Q: The target is the CRISPR type III-B/RAMP module-associated protein Cmr5 from Clostridium.

Target sequence: MDNKSRIIDLNRKRAITSYINLKRFLKDCNINDNNKKRMRSCCRKLPLLIKNNGLLNTLNFIKEKDNGKNEFSYLYSWIEDWLNRIEDDHGGDIIKKLVTLDNSGYYIYTKEAIQISIWYKRHAESMIAEAM

Starting nanobody, numbered sequentially along the chain: QVQLQESGGGLVQAGESLRLSCAASGGTDRLYEMGWFRQAPGKEREFVASIRWVSGNTYAMDFVKGRFTISRDNSKNTLYLQMNSLKPEDTAVYYCAASLNVRLSTRPEDFNYWGQGTQVTVSS

Predicted structure:
């Protein structure tokens, strides 16, 4: 399998994973309309938040708002689970991982987070109405 | 209600292999994690391995790494546990479990649905 095929496969996997995650969030009976509205807002801002403030700061911000049951709980868990694929650290604490990485490792994780967050933004805009 | 049905247990000799299956039905579109726990006589239920249902990421306890492999078949909504190089200490009732919790967990209390269990007995 050549590098071009691997890049296309990864981007497709980003798109599918983010789509399924958002779809399940929207079907959760414990998620109200305000949760959905805030998820849309968060997803739209996410790529720029990571780019401007850094991955670690963005994850800490999300975790501060995470109460175990809300949109921030979902978003944090989705990003953590996805990033843990990079070194097969399944089940790992992503914040602990990031603080131990050297600069090149941190850059790899940040780039990947931006890539999947672009898909979350795109899906949220199409799947969640801006509703009044 | 999610329903889970294990199969594939039995009696084997040390060093042999077994493959456990867990068929899931009824509202599986909201599951975030499926996994295997085991309970030996007189012991508490312990986590063995799990898979994140959307991403496919797997996690297994150190005591089974290299010997047990968890996998899934999404077309059949089925979870598998391939158990190789079985030891007498692997003797237990094996339970399939599923969670609606988006957070990964290895604790039994965080799993919402359970199968009835399948016995695995490994003789020396």
């Amino acid at each position: 399998m050549d590098n071009k095929s691997r890049i296309i496969d990864l981007n497709r996997k980003r798109a599918i994973t983010s789509y399924i995650n958002l779809k399940r969030f929207l079907k959760d009976c414990n998620i109200n309309d305000n949760n959905k509205k805030r998820m849309r807002s968060c997803c739209r801002k996410l790529p720029l938040l990571i780019k401007n403030n850094g991955l670690l700061n963005t994850l800490n911000f999300i975790k501060e708002k995470d109460n175990g049951k809300n949109e921030f709980s979902y978003l944090y868990s989705w990003i953590e689970d996805w990033l843990n694929r990079i070194e097969d650290d399944h089940g790992g604490d992503i914040i602990k991982k990031l603080v131990t990485l050297d600069n090149s490792g941190y850059y790899i994780y940040t780039k990947e987070a931006i890539q999947i967050s672009i898909w979350y933004k795109r899906h949220a805009e199409s799947m969640i109405a801006e509703a009044m | 209600q999610v329903q889970l049905q294990e199969s594939g247990g039995g009696l084997v000799q040390a060093g042999e292999s077994l493959r456990l299956s867990c068929a899931a039905s009824g509202g599986t579109d909201r599951l975030y994690e499926m996994g295997w726990f085991r309970q030996a006589p007189g012991k508490e239920r312990e986590f063995v391995a799990s898979i994140r249902w959307v991403s496919g990421n797997t996690y297994a306890m150190d005591f089974v790494k290299g010997r047990f492999t968890i996998s899934r078949d999404n077309s059949k909504n089925t979870l598998y546990l391939q158990m190789n190089s079985l030891k007498p200490e692997d003797t237990a009732v094996y339970y399939c479990a599923a969670s609606l919790n988006v957070r990964l967990s290895t604790r039994p209390e965080d799993f919402n649905y359970w199968g009835q269990g399948t016995q695995v007995t490994v003789s020396s």

A: All structures and binding effects here are computed predictions, not laboratory measurements.

Q: True or false: the nanobody mutations Y32K+L104F would favor binding.

A: False; predicted binding is far worse. In the parent, Tyr32 of CDR1 lies against the target's Arg24 and Tyr74, and Leu104 of CDR3 meets target Gly91. The mutant has no reliable pose. Lysine may be repelled by Arg24, but this pair alone cannot assign blame.

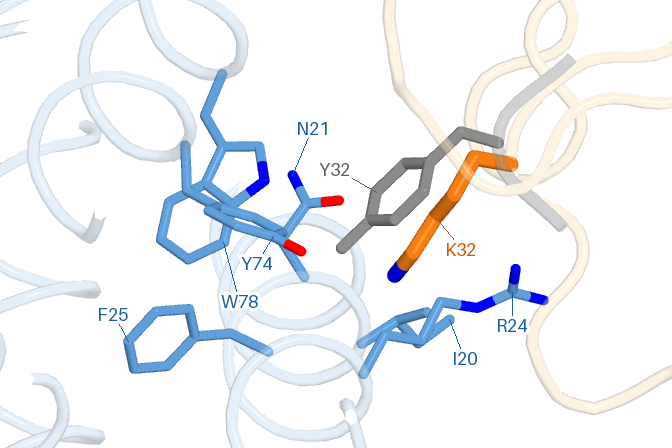
Y32K near target Arg24 and Tyr74, with the old side chain gray, the new one orange and target residues blue. Here and below, any dashes link polar atoms that lie close in one sampled model; the text counts only contacts that most of the models share.

Q: Should I expect L31D+S55Y to boost binding?

A: No, expect a steep decline. Leu31 makes a backbone hydrogen bond to target Arg24, while Ser55 of CDR2 grazes target Asp81. The mutant cannot be placed with confidence, so it is unclear whether the new charge or the bulky ring is responsible.

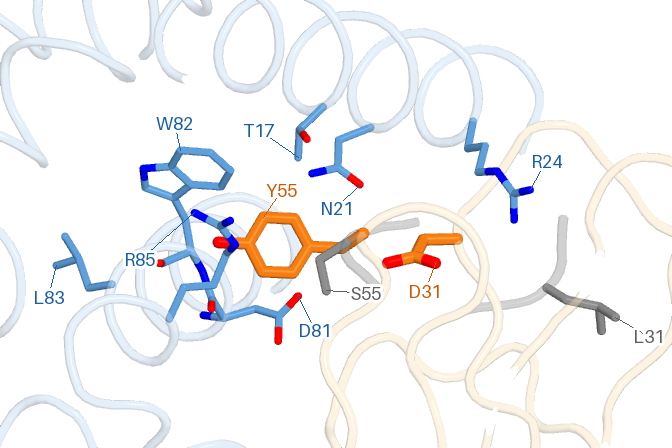
L31D and S55Y with target Arg24, Asp81, Trp82 and Arg85.

Q: I'm tempted to drop R30W+T58Q. Would I miss a better binder?

A: No, drop it; modelled binding falls sharply. Arg30 only brushes the target around Arg24 and Asp28, as Thr58 does at target His90. Such light contacts do not explain why the design loses its defined pose.

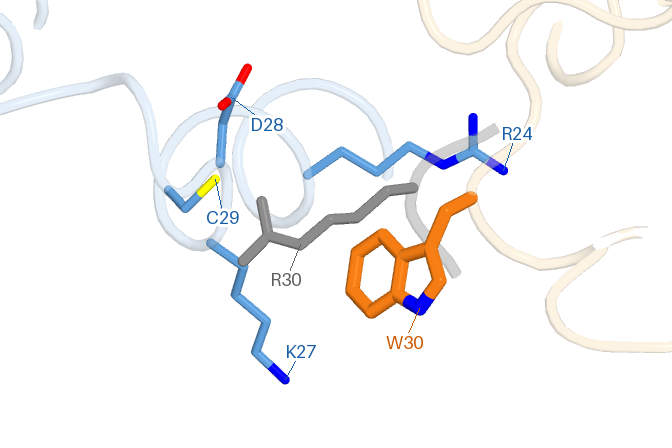
R30W beside target Arg24, Lys27, Asp28 and Cys29.

Q: I'm worried L31I might wreck binding. Should I be?

A: No, predicted binding is about the same. Ile31 keeps the backbone hydrogen bond to target Arg24, which probably depends little on which of these similar side chains is present. The starting design remains the parent.

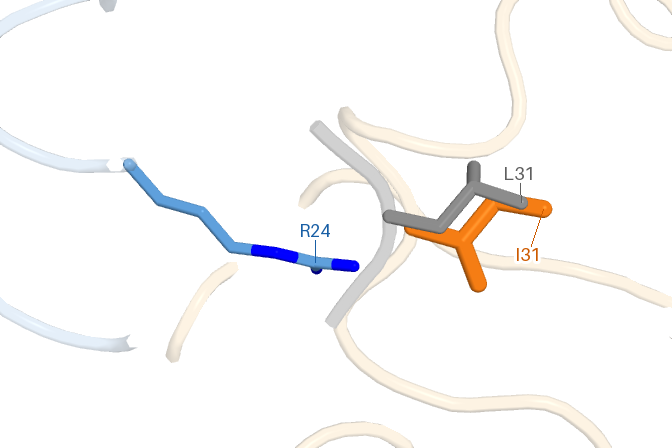
L31I next to target Arg24.

Q: True or false: relative to the parent, D29E+R30S would favor binding.

A: False; it is predicted to disfavor binding strongly, with no dependable pose. Asp29 in CDR1 forms a backbone hydrogen bond to target Arg24 and a salt bridge with target Lys27. Glutamate moves that charge outward, while Ser30 removes a positive charge near target Asp28. Either could unsettle the loop.

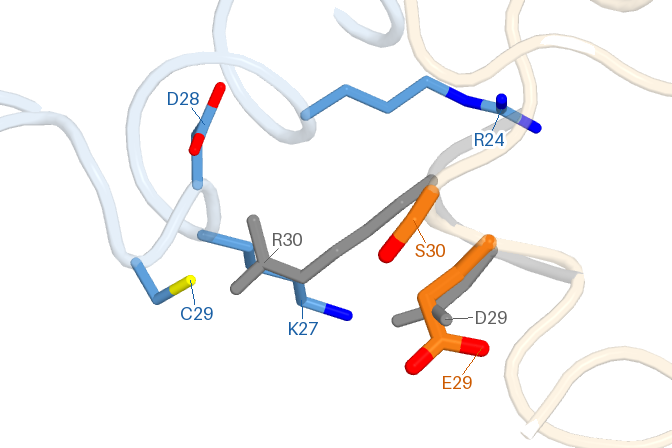
D29E and R30S with target Arg24, Lys27 and Asp28.

Q: Should I expect N57Y+V102L to boost binding?

A: No, expect a large decline. Asn57 in CDR2 hydrogen-bonds to the backbone of target Asp81 and touches target His90. Val102 in CDR3 nestles against the target's helical Ser73, Tyr74 and Ser77. Both replacements are larger and might crowd these sites, though the mutant's placement is too uncertain to tell.

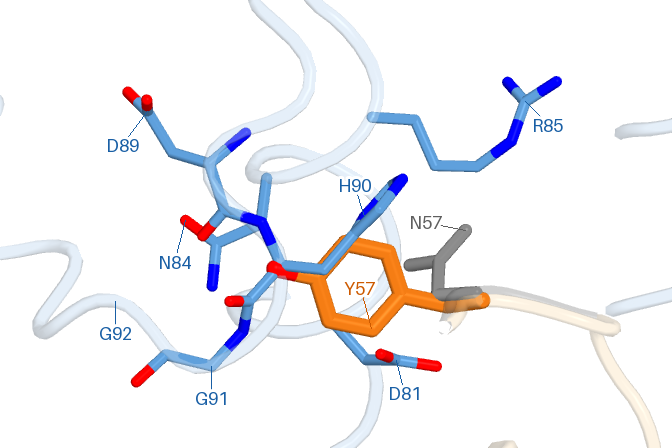
N57Y near target Asp81, Arg85 and His90.

Q: Would dropping Y32W+V54Q mean missing a better binder?

A: No, predicted binding is much poorer, and no convincing complex emerges. Val54 in CDR2 rests against the target's Ile20 and Arg24, where polar glutamine may fit badly. Tryptophan could also be too broad for Tyr32's place by target Arg24 and Tyr74.

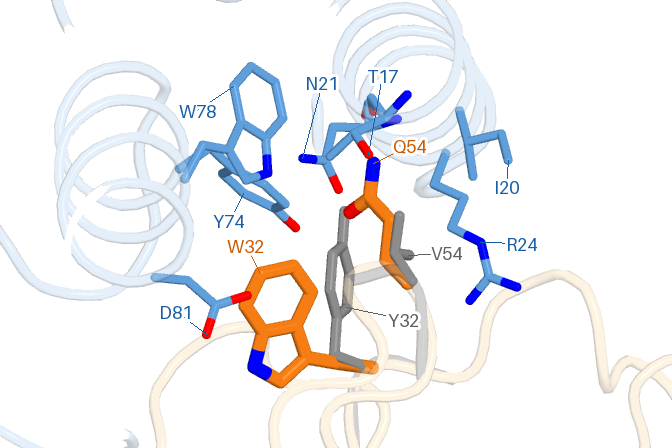
Y32W and V54Q with target Ile20, Arg24 and Tyr74.

Q: I'm worried L31A+V54N might wreck binding. Should I be?

A: Yes, binding is predicted to worsen greatly, leaving the pose unresolved. Alanine could in principle keep Leu31's backbone bond to target Arg24, so suspicion falls on another polar amide replacing Val54 beside target Ile20. Neither mutation is tested alone, however.

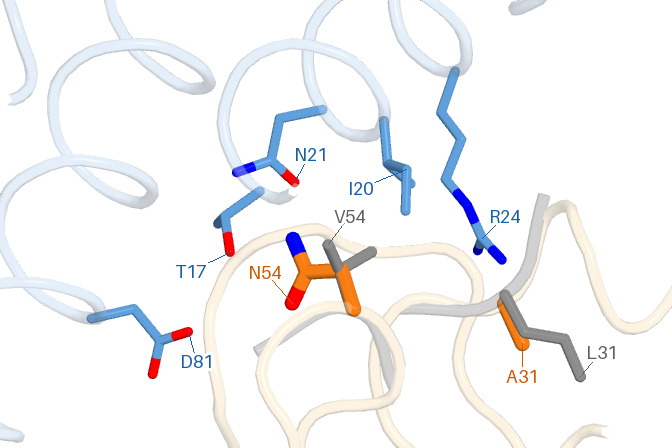
L31A and V54N with target Ile20, Asn21 and Arg24.

Q: True or false: Y59P would favor binding.

A: False; modelled binding is worse, and the pose becomes uncertain. The ring of Tyr59 in CDR2 covers His90 and Gly91 in a target loop. Proline removes that aromatic surface and constrains the backbone, and either loss of contact or distortion could matter.

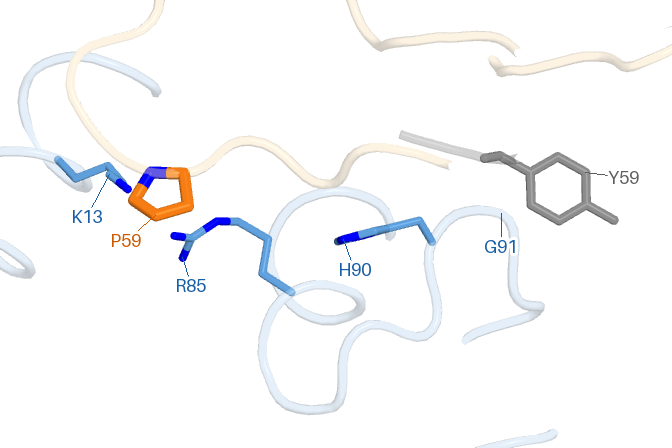
Y59P beside target His90 and Gly91.

Q: Should I expect L104F alone to boost binding?

A: Yes, a boost is predicted, and this becomes the parent. Like leucine, Phe104 lies against target Gly91; a flat ring may cover glycine's exposed backbone better. This also points to Y32K as the damaging half of the first design.

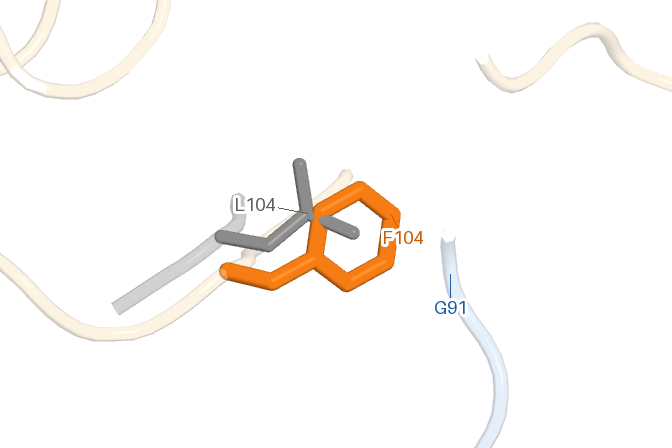
L104F next to target Gly91.

Q: I'm tempted to drop R52N+V102Y. Would I miss a better binder?

A: No, predicted binding declines. Arg52 in CDR2 forms a salt bridge with target Asp81, which Asn52 hardly reaches. Tyr102 keeps valine's contacts and adds a hydrogen bond to the backbone of target Gly68. The pose shifts, bringing Val54 against target Thr17 and parting Tyr32 from target Tyr74. The lost charge pair may outweigh the gains, or the larger ring may displace the binder.

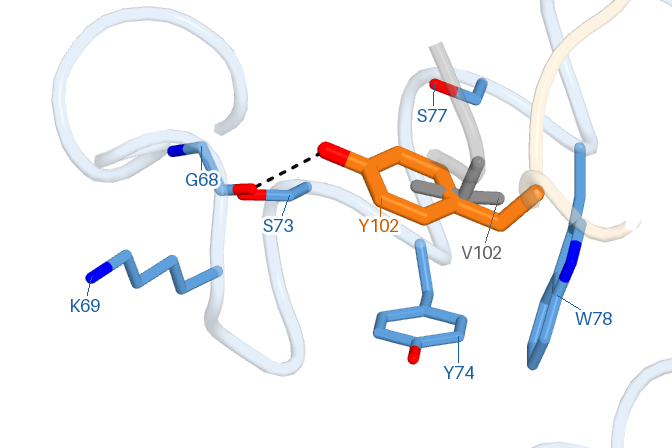
V102Y with target Gly68, Ser73, Tyr74 and Ser77.

Q: Should I worry that D29W+N57K might wreck binding?

A: Yes, the prediction is far worse, without a trustworthy pose. In this parent, Asp29 makes a backbone bond to target Arg24, and Asn57 bonds to the backbone of target Asp81. Tryptophan removes an acid near basic target residues, and lysine brings positive charge near target Arg85; both are plausible costs.

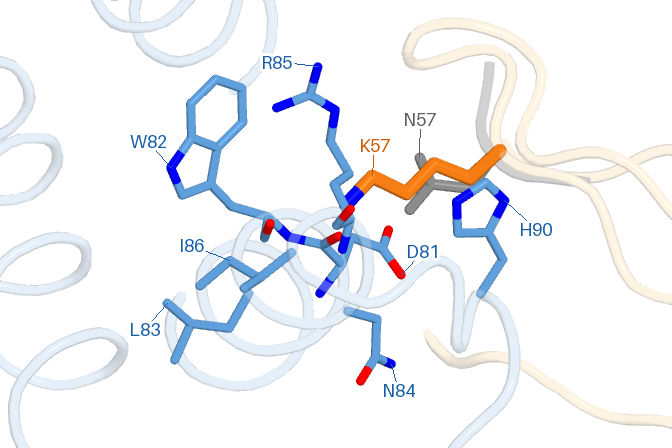
N57K near target Asp81, Arg85 and His90.

Q: True or false: R30P+Y32M would favor binding.

A: False; computed binding drops steeply, and no clear pose remains. Arg30 only skims target Arg24, but proline could distort the CDR1 backbone that binds there. Methionine, meanwhile, lacks the ring that Tyr32 sets against target Arg24 and Tyr74.

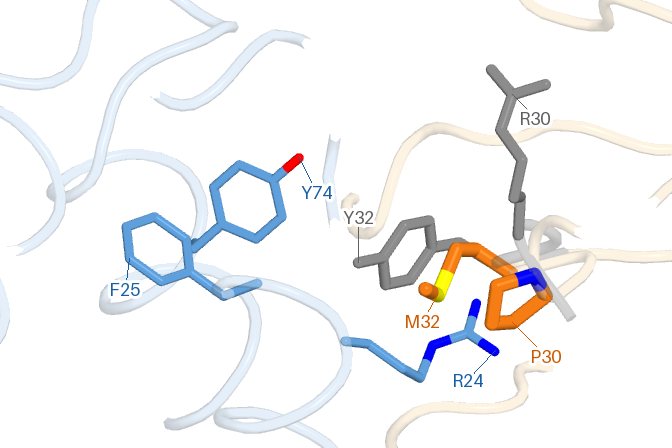
R30P and Y32M with target Arg24, Phe25 and Tyr74.

Q: Should I expect R52F+P108A to boost binding?

A: No, expect a severe decline, with no settled pose. Phenylalanine cannot replace Arg52's salt bridge to target Asp81, a loss shared with the earlier asparagine. Pro108 has no consistent target contact, but it might help shape CDR3, so the cause stays open.

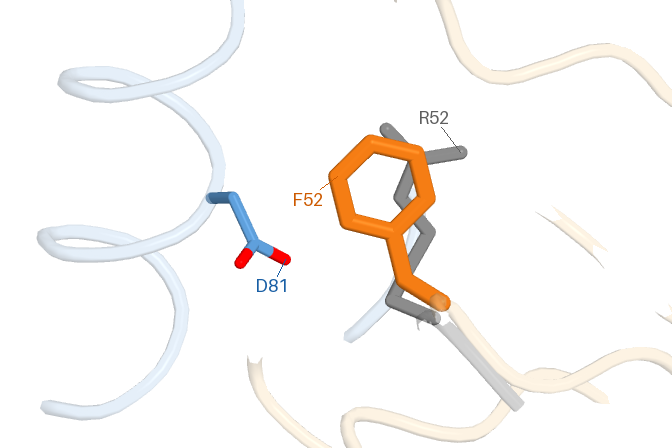
R52F next to target Asp81.

Q: Would dropping D29E+F104S mean missing a better binder?

A: No, it is predicted to bind worse. Glu29 retains the backbone bond to target Arg24, but Ser104 scarcely reaches target Gly91, and Asn57 loses its contact with target His90. The small side chain at 104 seems the likelier cause, though it is not isolated.

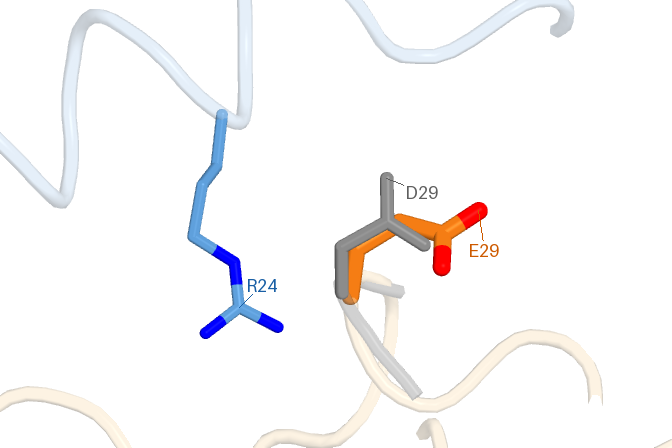
D29E beside target Arg24.

Q: I'm worried V54I+S55L might wreck binding. Should I be?

A: No, it is predicted to enhance binding greatly, and both mutations join L104F in the parent. Ile54 stays against target Arg24. Where serine only grazed target Asp81, Leu55 fits against the target's Thr17, Asp81, Trp82 and Arg85, with a backbone hydrogen bond to that arginine. Filling this patch plausibly buries more nonpolar surface, although the credit belongs to the pair.

Elsewhere, Thr58 gains a backbone-to-backbone bond with target Gly91, Tyr59 meets target Gly92, and Arg103 meets target Ser73. Tyr32, Asn57 and Val102 lose their packing against target Tyr74, His90 and Ser77, respectively.

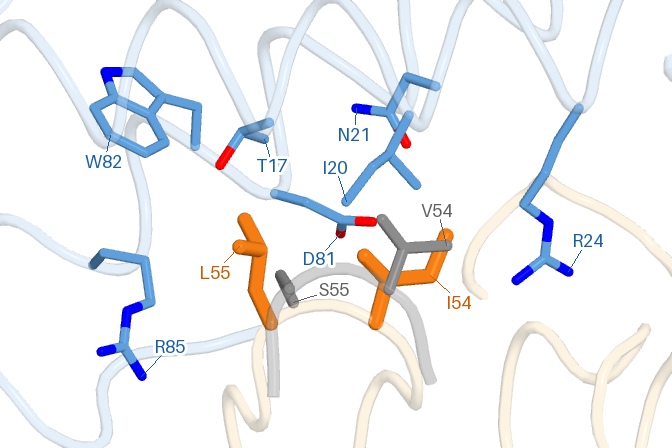
V54I and S55L with target Thr17, Arg24, Asp81, Trp82 and Arg85.

Q: True or false: relative to this parent, W53L+F104R would favor binding.

A: True, predicted binding improves, and both are kept. Position 53 in CDR2 makes no lasting target contact before or after. Phe104 lies against target Gly92 in this parent; Arg104 keeps that contact, hydrogen-bonds to the glycine's backbone and forms a salt bridge with target Glu80. Arginine's long stem and charged tip probably suit this site, though an indirect effect of W53L remains possible.

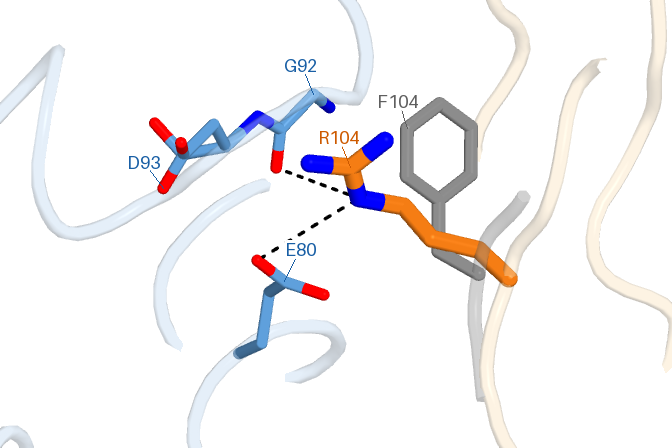
F104R with target Glu80, Gly92 and Asp93.

Q: Which design is best overall?

A: The one carrying W53L+V54I+S55L+L104R. It is predicted to bind far better than the start, with a confidently modelled interface.

Its sequence: QVQLQESGGGLVQAGESLRLSCAASGGTDRLYEMGWFRQAPGKEREFVASIRLILGNTYAMDFVKGRFTISRDNSKNTLYLQMNSLKPEDTAVYYCAASLNVRRSTRPEDFNYWGQGTQVTVSS

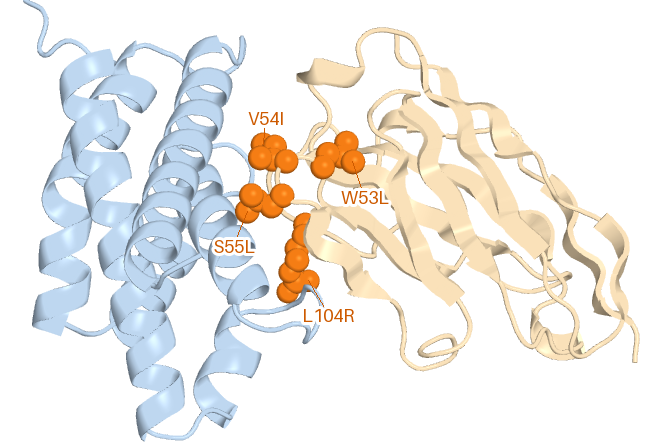
The whole final complex, with the target pale blue, the binder pale orange and side chains that differ from the start as orange spheres.

Q: What does this target want from a binder?

A: In CDR1, the predictions favor a backbone at positions 29 to 31 that hydrogen-bonds to target Arg24, with Tyr32's ring alongside. Leucine and isoleucine serve about equally at 31.

In CDR2, they favor positive Arg52 and polar Asn57 engaging target Asp81, plus aliphatic side chains at 54 and 55: isoleucine against target Arg24, and leucine among target Thr17, Asp81, Trp82 and Arg85. Thr58's backbone and Tyr59's ring hold the target loop around Gly91.

In CDR3, they favor compact Val102 against target Ser73 and Tyr74, with Arg103 and Arg104 pairing with target Asp66 and Glu80, respectively.

They disfavor proline at 59 and, by inference, lysine at 32. Designs that otherwise replace Tyr32, alter Asp29, Arg30, Arg52 or Asn57, put a polar amide at 54, enlarge 102 or shrink 104 also fare worse, but those warnings come from paired mutations and are less certain.